# Substitutions in a minibinder against thioredoxin domain-containing protein 17

Target, thioredoxin domain-containing protein 17 from Aphidomorpha (possibly a single domain of it): MVHSHRTKNYDEFMALMKTLEESKQKTFVVFTGTPNESGESWCSDCVIADPVIKKQIEHNEEHLKDTNIVYAQVGTREEWKNNNDNPFKLDKKIRLQFLPTLLRWGTLHKLQVEECLKPDLLNMIFEDTEDDS

Starting minibinder, 73 residues: SEKIEQIIKDYEARDKTLDIQIRYIQRKKAETAAAGEGTPAAEARFQDLIRLLQQSKQGNYNNFLRFMAAALQ

Predicted complex (target, then binder):
């Protein structure tokens, strides 16, 4: 079973990740922009990638058994664009640069923007059994 | 300083990870060809994926240069 989580800000994200790290289960994070009050996303690349990522999670269900998927909102357009003080950009273990970004938490395996649209690359990151430190 | 060392470490680690990912795609390409499924469309798809990852290697290097320039000011 794949376990999905959603976080709305950096503090919530860090609290969740501290808990998930204790479980020793694989965790993937999908970083996206925060929708506005109308539920509209300012991140068009994130909107395009979302169905592709979810489809590939379903296709990789066997590799992702007992895996956590965290959908992390990182800010509104104003909190993200031209804002070097965004805590996801500042965190040295994340150093978030682009949206969307999919990464395996605790490793150097990540896919950014156009890479998140490629089923072969999604399969690659989901099938990876080697740990990188 | 520790900032400079961390910038270098991050660059090298990401660059190594991208190399591993390129080798993974090259292996999938070879397996597809060996299975008799190496159509021109499949070959083009794999080459596009490799090109994309090579572009990510260049982007990582450009980020390294940018971070180093900021750290040395």
């Amino acid at each position: 079973m794949v376990h999905s989580h959603r976080t709305k800000n950096y503090d919530e994200f860090m609290a969740l990740m501290k808990t998930l790290e204790e479980s020793k289960q694989k965790t993937f994070v999908v970083f996206t922009g925060t929708p506005n009050e109308s539920g509209e996303s300012w991140c068009s690349d994130c909107v395009i990638a979302d169905p592709v990522i979810k489809k590939q999670i379903e296709h990789n269900e066997e590799h992702l058994k007992d895996t956590n998927i965290v959908y992390a909102q990182v800010g509104t357009r104003e909190e993200w664009k031209n804002n070097n003080d965004n805590p996801f950009k500042l965190d040295k273990k994340i150093r978030l640069q682009f949206l969307p970004t999919l990464l395996r938490w605790g490793t150097l395996h990540k896919l950014q923007v156009e890479e998140c649209l490629k089923p072969d690359l999604l399969n690659m990151i989901f099938e990876d059994t080697e740990d990188d430190s | 300083s520790e900032k400079i060392e961390q910038i270098i470490k991050d660059y090298e680690a990401r660059d190594k990870t991208l190399d591993i990912q390129i080798r993974y795609i090259q292996r999938k390409k070879a397996e597809t060809a060996a299975a008799g499924e190496g159509t021109p469309a499949a070959e083009a798809r794999f080459q596009d994926l490799i090109r994309l990852l090579q572009q990510s290697k260049q982007g990582n290097y450009n980020n390294f240069l940018r971070f180093m320039a900021a750290a040395l000011q």

The starting binder met the site with two helices. In the middle, binder Q21, Y24 and I25 (helix 1) and L49 and L53 (helix 2) covered L121 and M124 on a target helix. Around them, binder D10 and R45 formed salt bridges with target R95 and D120, while binder Y24, S56 and N63 hydrogen-bonded to target E127, E115 and Q97, respectively. Throughout, residues numbered above 73 are the target's and the others are the binder's.

All structures and effects described here came from computational prediction, and none was measured. Each design was made from and compared with the parent sequence, meaning the best one up to that point.

## 1. Q55R

Bearing the Q55R substitution, the binder was predicted to bind the target with about unchanged strength. Q55, on helix 2, had no stable contact, whereas the arginine formed a salt bridge with target E114. The binder also shifted: its R14 gained polar bonds to K110, Q112 and E115, but I25 left M124 and N63 lost its hydrogen bond to Q97. These gains and losses may have cancelled out. The parent sequence was kept.

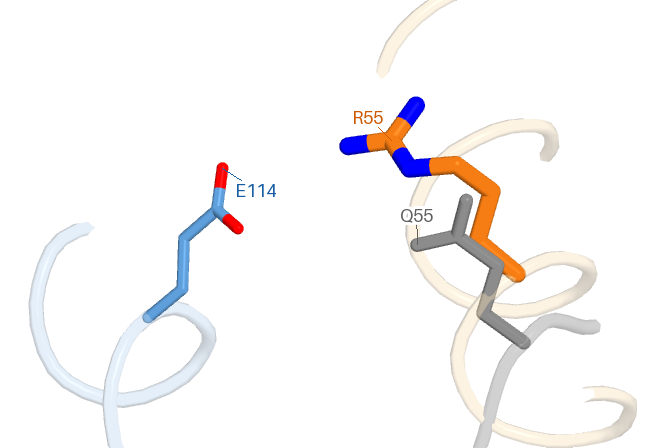
Q55R beside target E114, with the old side chain in gray, the new one in orange and target residues in blue. The close-ups each come from a single predicted structure, whose polar contacts are dashed; only those that persist from model to model count as bonds in the text.

## 2. A13V/Q21E/L52R

A13V/Q21E/L52R probably left the modelled binder holding the target less tightly, and was dropped. Residue 21 still lay against M124 but now put a negative charge near target E115. L52 had rested on E114 and K118, while the arginine only brought a positive charge close to K118. The pose moved, and binder T17 lost H109. Either charge clash could explain the decline.

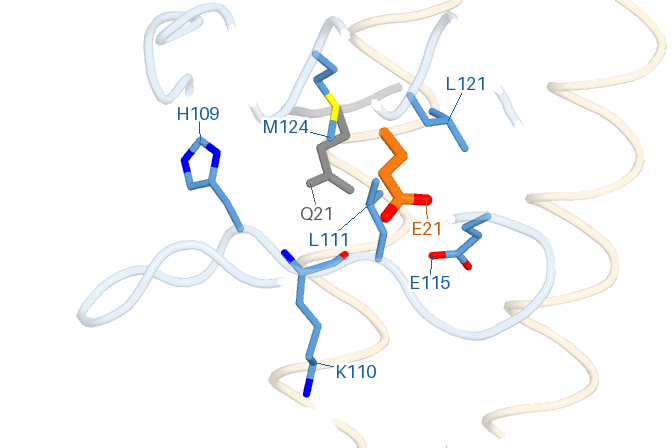
Q21E among target H109, K110, L111, E115, L121 and M124.

## 3. D10A/A13R/R66H

Following D10A/A13R/R66H, the complex showed impaired predicted binding. Alanine at 10 removed the salt bridge to target R95, and histidine at 66 gave up a faint contact with Q97. R13 leaned more fully on L108 than alanine had. The lost bridge was a plausible cause, although it was not tested alone. None of the three was kept.

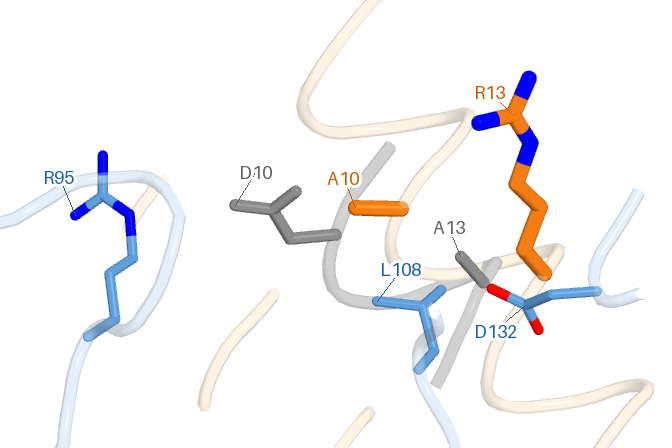
A13R and D10A with target R95, L108 and D132.

## 4. I20K

With I20K, the binder was predicted to bind more strongly. Neither isoleucine nor lysine at this helix 1 position made a lasting contact with the target, so the contacts did not explain the gain. A positive charge may have suited the target's acidic C-terminal tail at longer range. This design became the parent sequence.

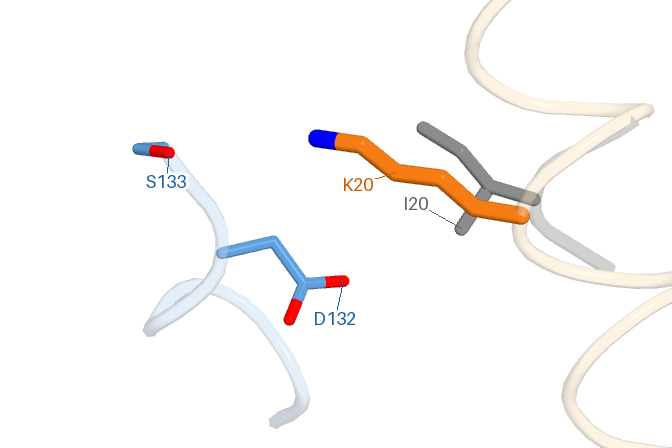
I20K with target D132 and S133.

## 5. L49D/R51H/L52P

L49D/R51H/L52P most likely left the binder far less tightly bound in the prediction, and was discarded. L49 had lain across K118, D120 and L121, and aspartate there set one carboxylate next to another, target D120. H51 lost the arginine's salt bridge to E114, P52 no longer reached K118, and binder I25 came off M124. Proline also lacks the backbone NH that a helix uses for hydrogen bonding. Repulsion, the missing bridge and a strained helix 2 could all have contributed.

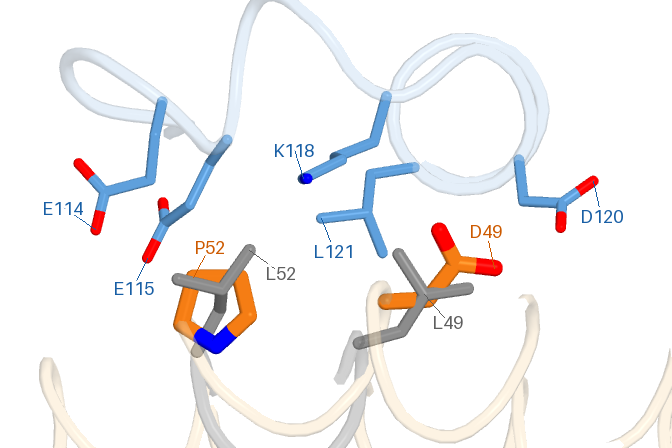
L49D and L52P facing target E114, E115, K118, D120 and L121.

## 6. A13E/Y24F/L53K

After A13E/Y24F/L53K, computed binding was severely impaired, and the parent sequence stood. K53 formed a salt bridge with E115, but it placed a charge against hydrophobic L121, where leucine had been. F24 stayed on M124 without the hydroxyl that had bonded to E127, and I25 lost M124. Residue 13 still only grazed L108. Stripping water from the lysine may have cost more than its bridge returned, though the three effects were not separated.

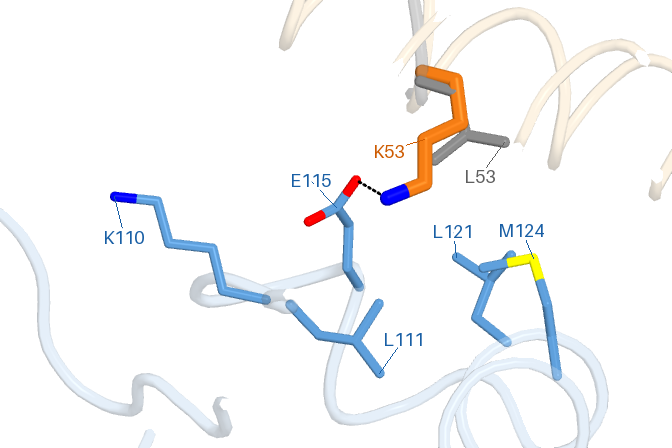
L53K among target K110, L111, E115, L121 and M124.

## 7. M68I

Carrying M68I, the binder had about the same predicted affinity. Position 68, late in helix 2, did not engage the target as either methionine or isoleucine, consistent with a neutral exchange of hydrophobic residues outside the interface. The substitution was not retained.

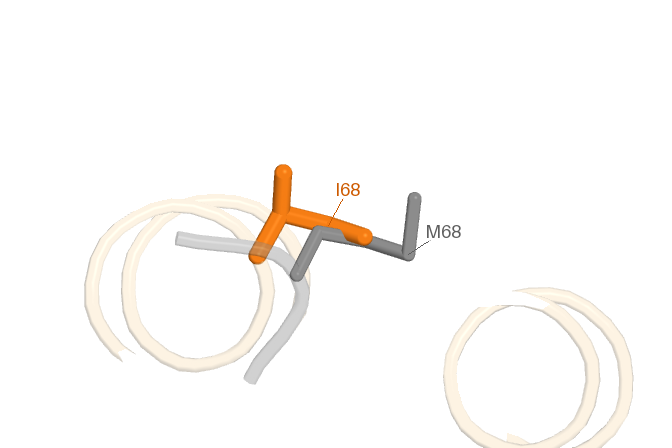
M68I, with no target residue near enough to be drawn.

## 8. L18F/L49A/N63D

L18F/L49A/N63D probably tightened the modelled binding. Of the leucine's partners, A49 kept only L121, while binder I25, R45 and F46 settled against D120. The smaller side chain may have let its neighbours close in on the target helix, without the charge that aspartate had brought to this position. Residue 18 remained out of contact, D63 lost the hydrogen bond to Q97, and R14 left K110. No single substitution could be credited, and all three entered the parent sequence.

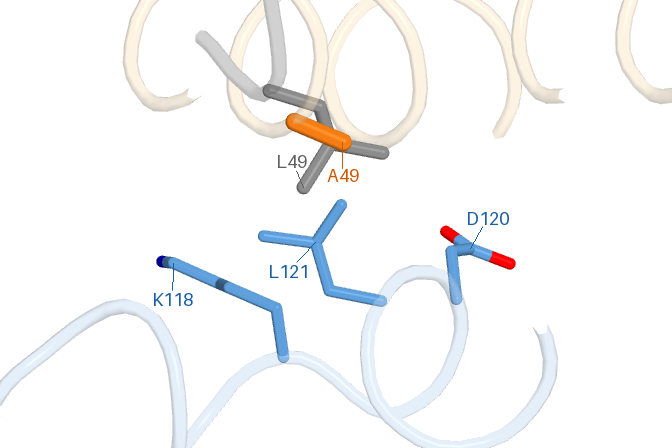
L49A facing target K118, D120 and L121.

## 9. A13V/Y24F/S56T

Following A13V/Y24F/S56T, the complex showed weaker predicted binding, and the set was dropped. T56 preserved the serine's hydrogen bond to E115, and V13 made fuller contact with L108. F24 touched M124 and E127 but could not hydrogen-bond to the glutamate. That loss may have mattered, as may the addition of two β-branched residues, which suit helices relatively poorly.

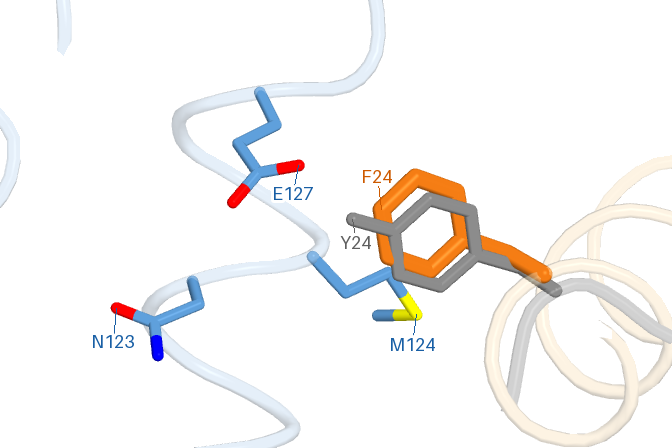
Y24F with target N123, M124 and E127.

## 10. A13V/F46R/L52R

Bearing A13V/F46R/L52R, the binder was expected to bind far less strongly. The prediction did not place it reliably on the target, so its new contacts were unknown. In the parent sequence, F46 lay against D120, and L52 spanned E114, E115, K118 and L121. Replacing both hydrophobic side chains with arginine plausibly spoiled the fit of helix 2. Nothing was carried forward.

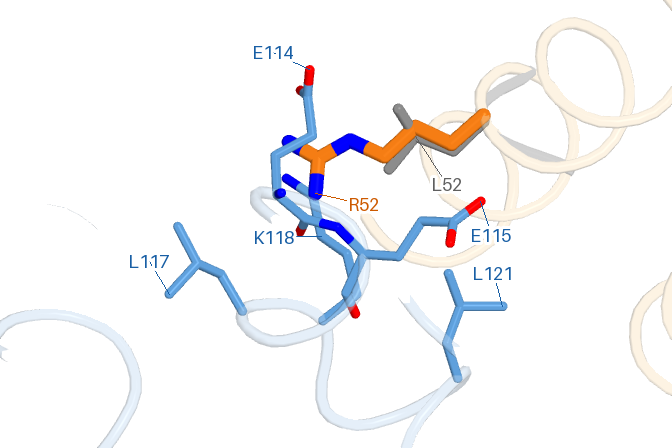
L52R, laid onto the parent sequence's pose, with target E114, E115, L117, K118 and L121.

## 11. A71E

A71E likely left the binder about as tightly bound in the prediction. This position near the binder's C-terminus made no persistent target contact before or after, so the added charge apparently had little to act on. The parent sequence was unchanged.

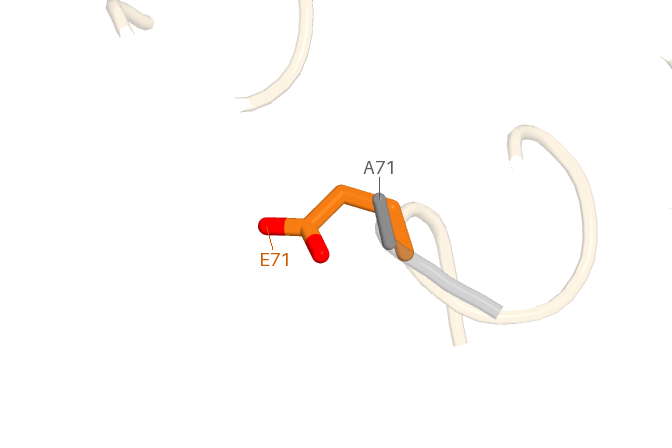
A71E, with no target residue within drawing distance.

## 12. A13V/R45W/L53M

After A13V/R45W/L53M, predicted binding fell sharply, and the design was set aside. Its placement was too uncertain for contacts to be read. Tryptophan could not have reproduced the salt bridge from R45 to target D120, and a more flexible methionine may have fitted L121 and M124 less well than L53. Both explanations rested on the old contacts alone.

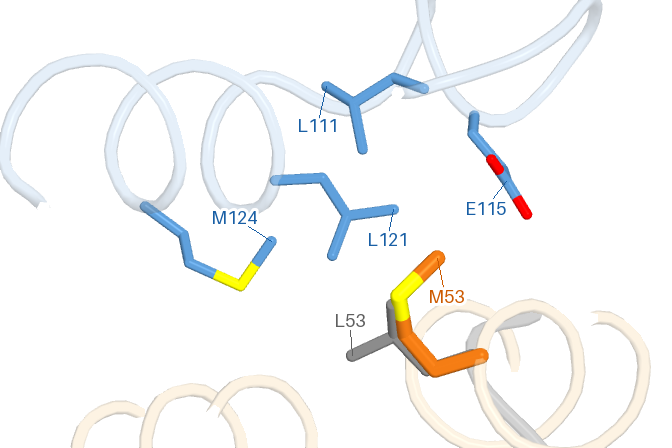
L53M with target L111, E115, L121 and M124.

## 13. A13V/R14K/L52M

With A13V/R14K/L52M, the binder was predicted to bind less strongly, so the parent sequence stayed. The contacts offered no clear reason: K14 met L108 as arginine had, M52 kept all of the leucine's partners, and V13 sat more firmly on L108. Every design containing A13V had fared worse, but always alongside other substitutions, so its own effect was unresolved.

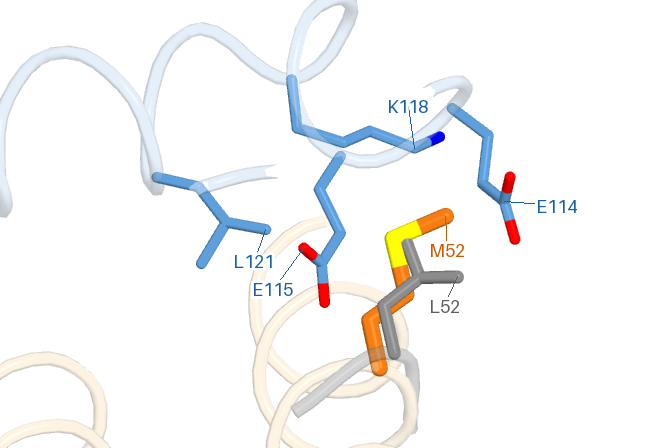
L52M among target E114, E115, K118 and L121.

## 14. R14T/K28H/F46P

R14T/K28H/F46P probably left the modelled complex much looser, and was discarded. The short T14 scarcely reached L108, and H28 lost the lysine's salt bridge to E127. P46 kept little of the phenylalanine's contact with D120. Binder R45 also lost its close fit against D120, and L53 came away from M124, which suggested that proline had disturbed helix 2 beyond its own position.

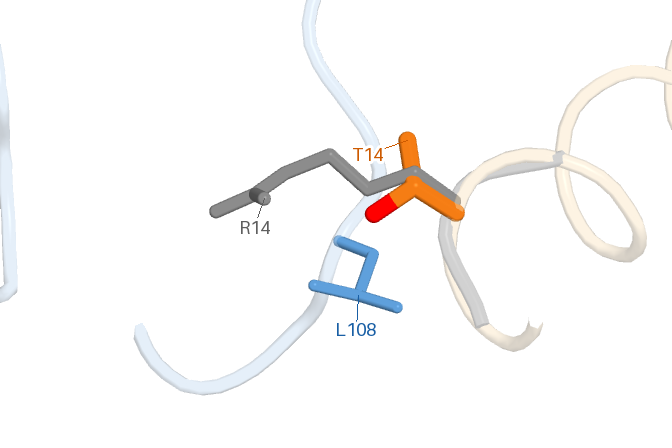
R14T beside target L108.

## 15. Q55R/Y61F/F67E

Following Q55R/Y61F/F67E, the complex showed improved predicted binding. F67 had only brushed target R95, whereas E67 formed a salt bridge with it. Nearby, binder D63 gained a hydrogen bond to Q97, although R14 now had its positive charge near R95. R55 added a bridge to E114, and residue 61 stayed off the target. Since Q55R alone had been neutral in an earlier background, the acid at 67 was a plausible but unproven contributor. All three joined the parent sequence.

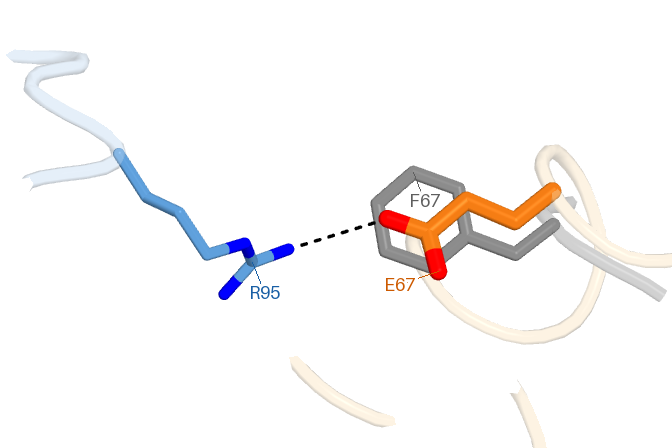
F67E beside target R95.

## 16. R14K/A49L/D63E

Bearing R14K/A49L/D63E, the binder had lower computed affinity. The restored L49 regained K118 and D120, but I25 and F46 lost D120 and L52 lost E115. This largely undid the rearrangement in design 8, supporting the idea that bulk at 49 held its neighbours away. In addition, the longer E63 kept the bridge to R95 but lost the hydrogen bond to Q97, and K14 touched L108 without reaching R95. The set was not kept.

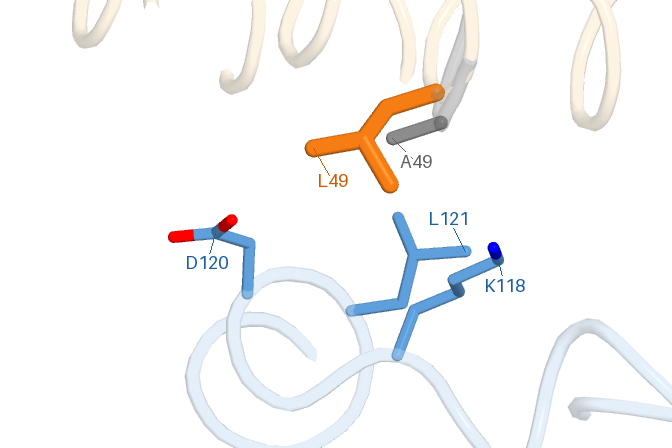
A49L facing target K118, D120 and L121.

## 17. K20L

K20L probably left predicted binding about as tight as before, and lysine was retained. The leucine made a glancing contact with target D131, where lysine had no regular partner. Removing the charge at no evident cost argued against a simple electrostatic reading of design 4. Lysine and leucine both favor helices more than β-branched isoleucine does, which could account for both results.

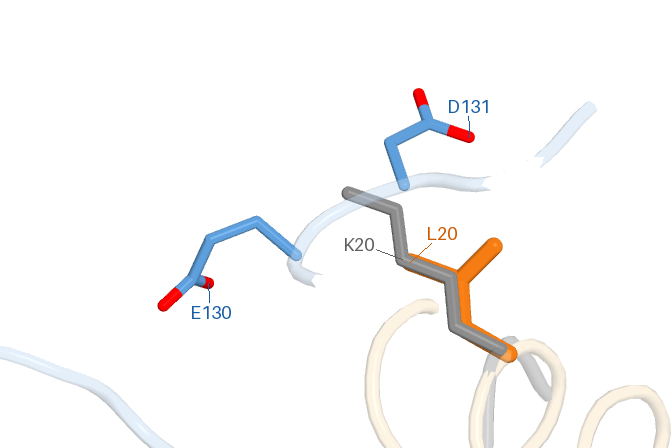
K20L with target E130 and D131.

## 18. D48Q

After D48Q, the complex showed essentially unchanged computed binding. D48 had formed a salt bridge with target K118, and glutamine instead hydrogen-bonded to that lysine and lay against it. One polar interaction seemed able to stand in for the other. The parent sequence kept its aspartate.

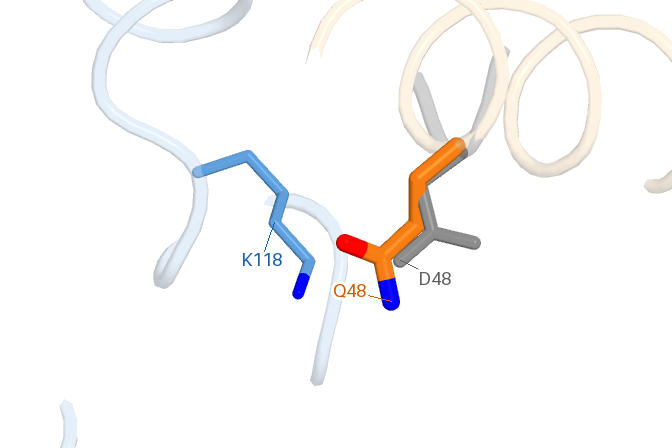
D48Q beside target K118.

## 19. A13L/Y24Q/D63S

Carrying A13L/Y24Q/D63S, the binder was predicted to bind less strongly, and the design was dropped. Q24 stayed on M124 but lost the tyrosine's contact with T129 and its hydrogen bond to E127. The short, neutral S63 held neither R95 nor Q97. L13 still only skimmed L108, and binder T17 slipped off that residue. The losses at either 24 or 63 could have accounted for the result.

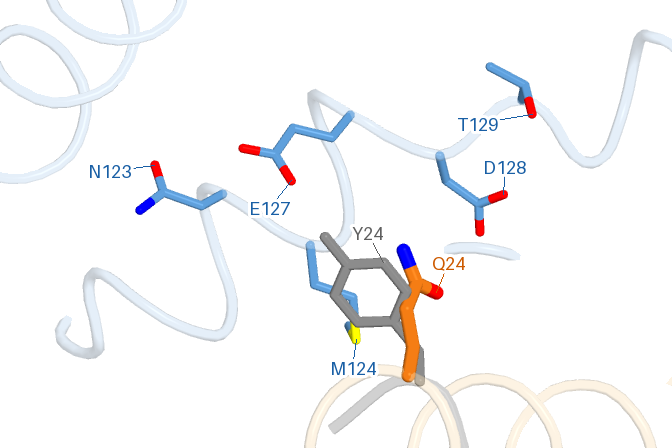
Y24Q with target N123, M124, E127, D128 and T129.

## The best sequence and what the target favored

Design 15 was the best overall, with far better predicted binding than the start and a confidently modelled interface. It carried L18F/I20K/L49A/Q55R/Y61F/N63D/F67E.

Its sequence: SEKIEQIIKDYEARDKTFDKQIRYIQRKKAETAAAGEGTPAAEARFQDAIRLLQRSKQGNFNDFLREMAAALQ

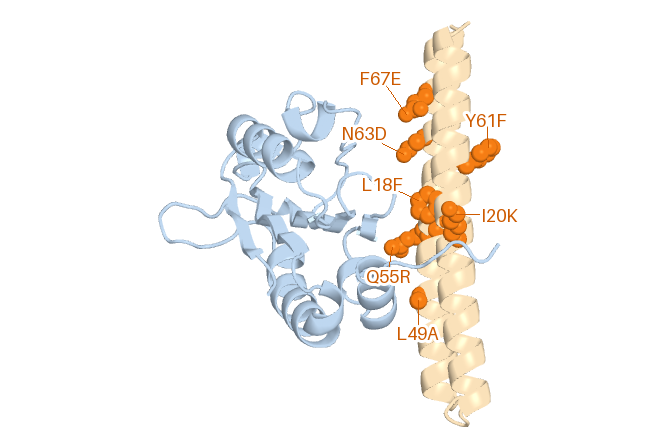
The whole final complex, with the target in pale blue, the binder in pale orange and side chains that differ from the start as orange spheres.

The predictions favored a hydrophobic center over target L121 and M124, built from binder I25, L52 and L53, with a small alanine at 49 and F46 against neighbouring D120. On helix 1, T17 and Q21 covered H109. Tyrosine appeared to suit position 24, offering a ring for M124 and a hydroxyl for E127.

Around that center, the favored design matched the target's polar groups. Basic R27, R45 and R55 faced D132, D120 and E114, and S56 hydrogen-bonded to E115. Acidic D63 and E67 paired with R95, with aspartate at 63 also able to bond to Q97. Position 48 accepted either aspartate or glutamine opposite K118, and positions 68 and 71 tolerated the substitutions tried.

The predictions disfavored designs with proline in helix 2, charged residues at 21, 49, 52 or 53, or replacements for Y24, R45 or F46. No design that altered A13 or R14 improved either. These cautions all came from combined substitutions, so they identified likely risks without fixing the cost of any one change.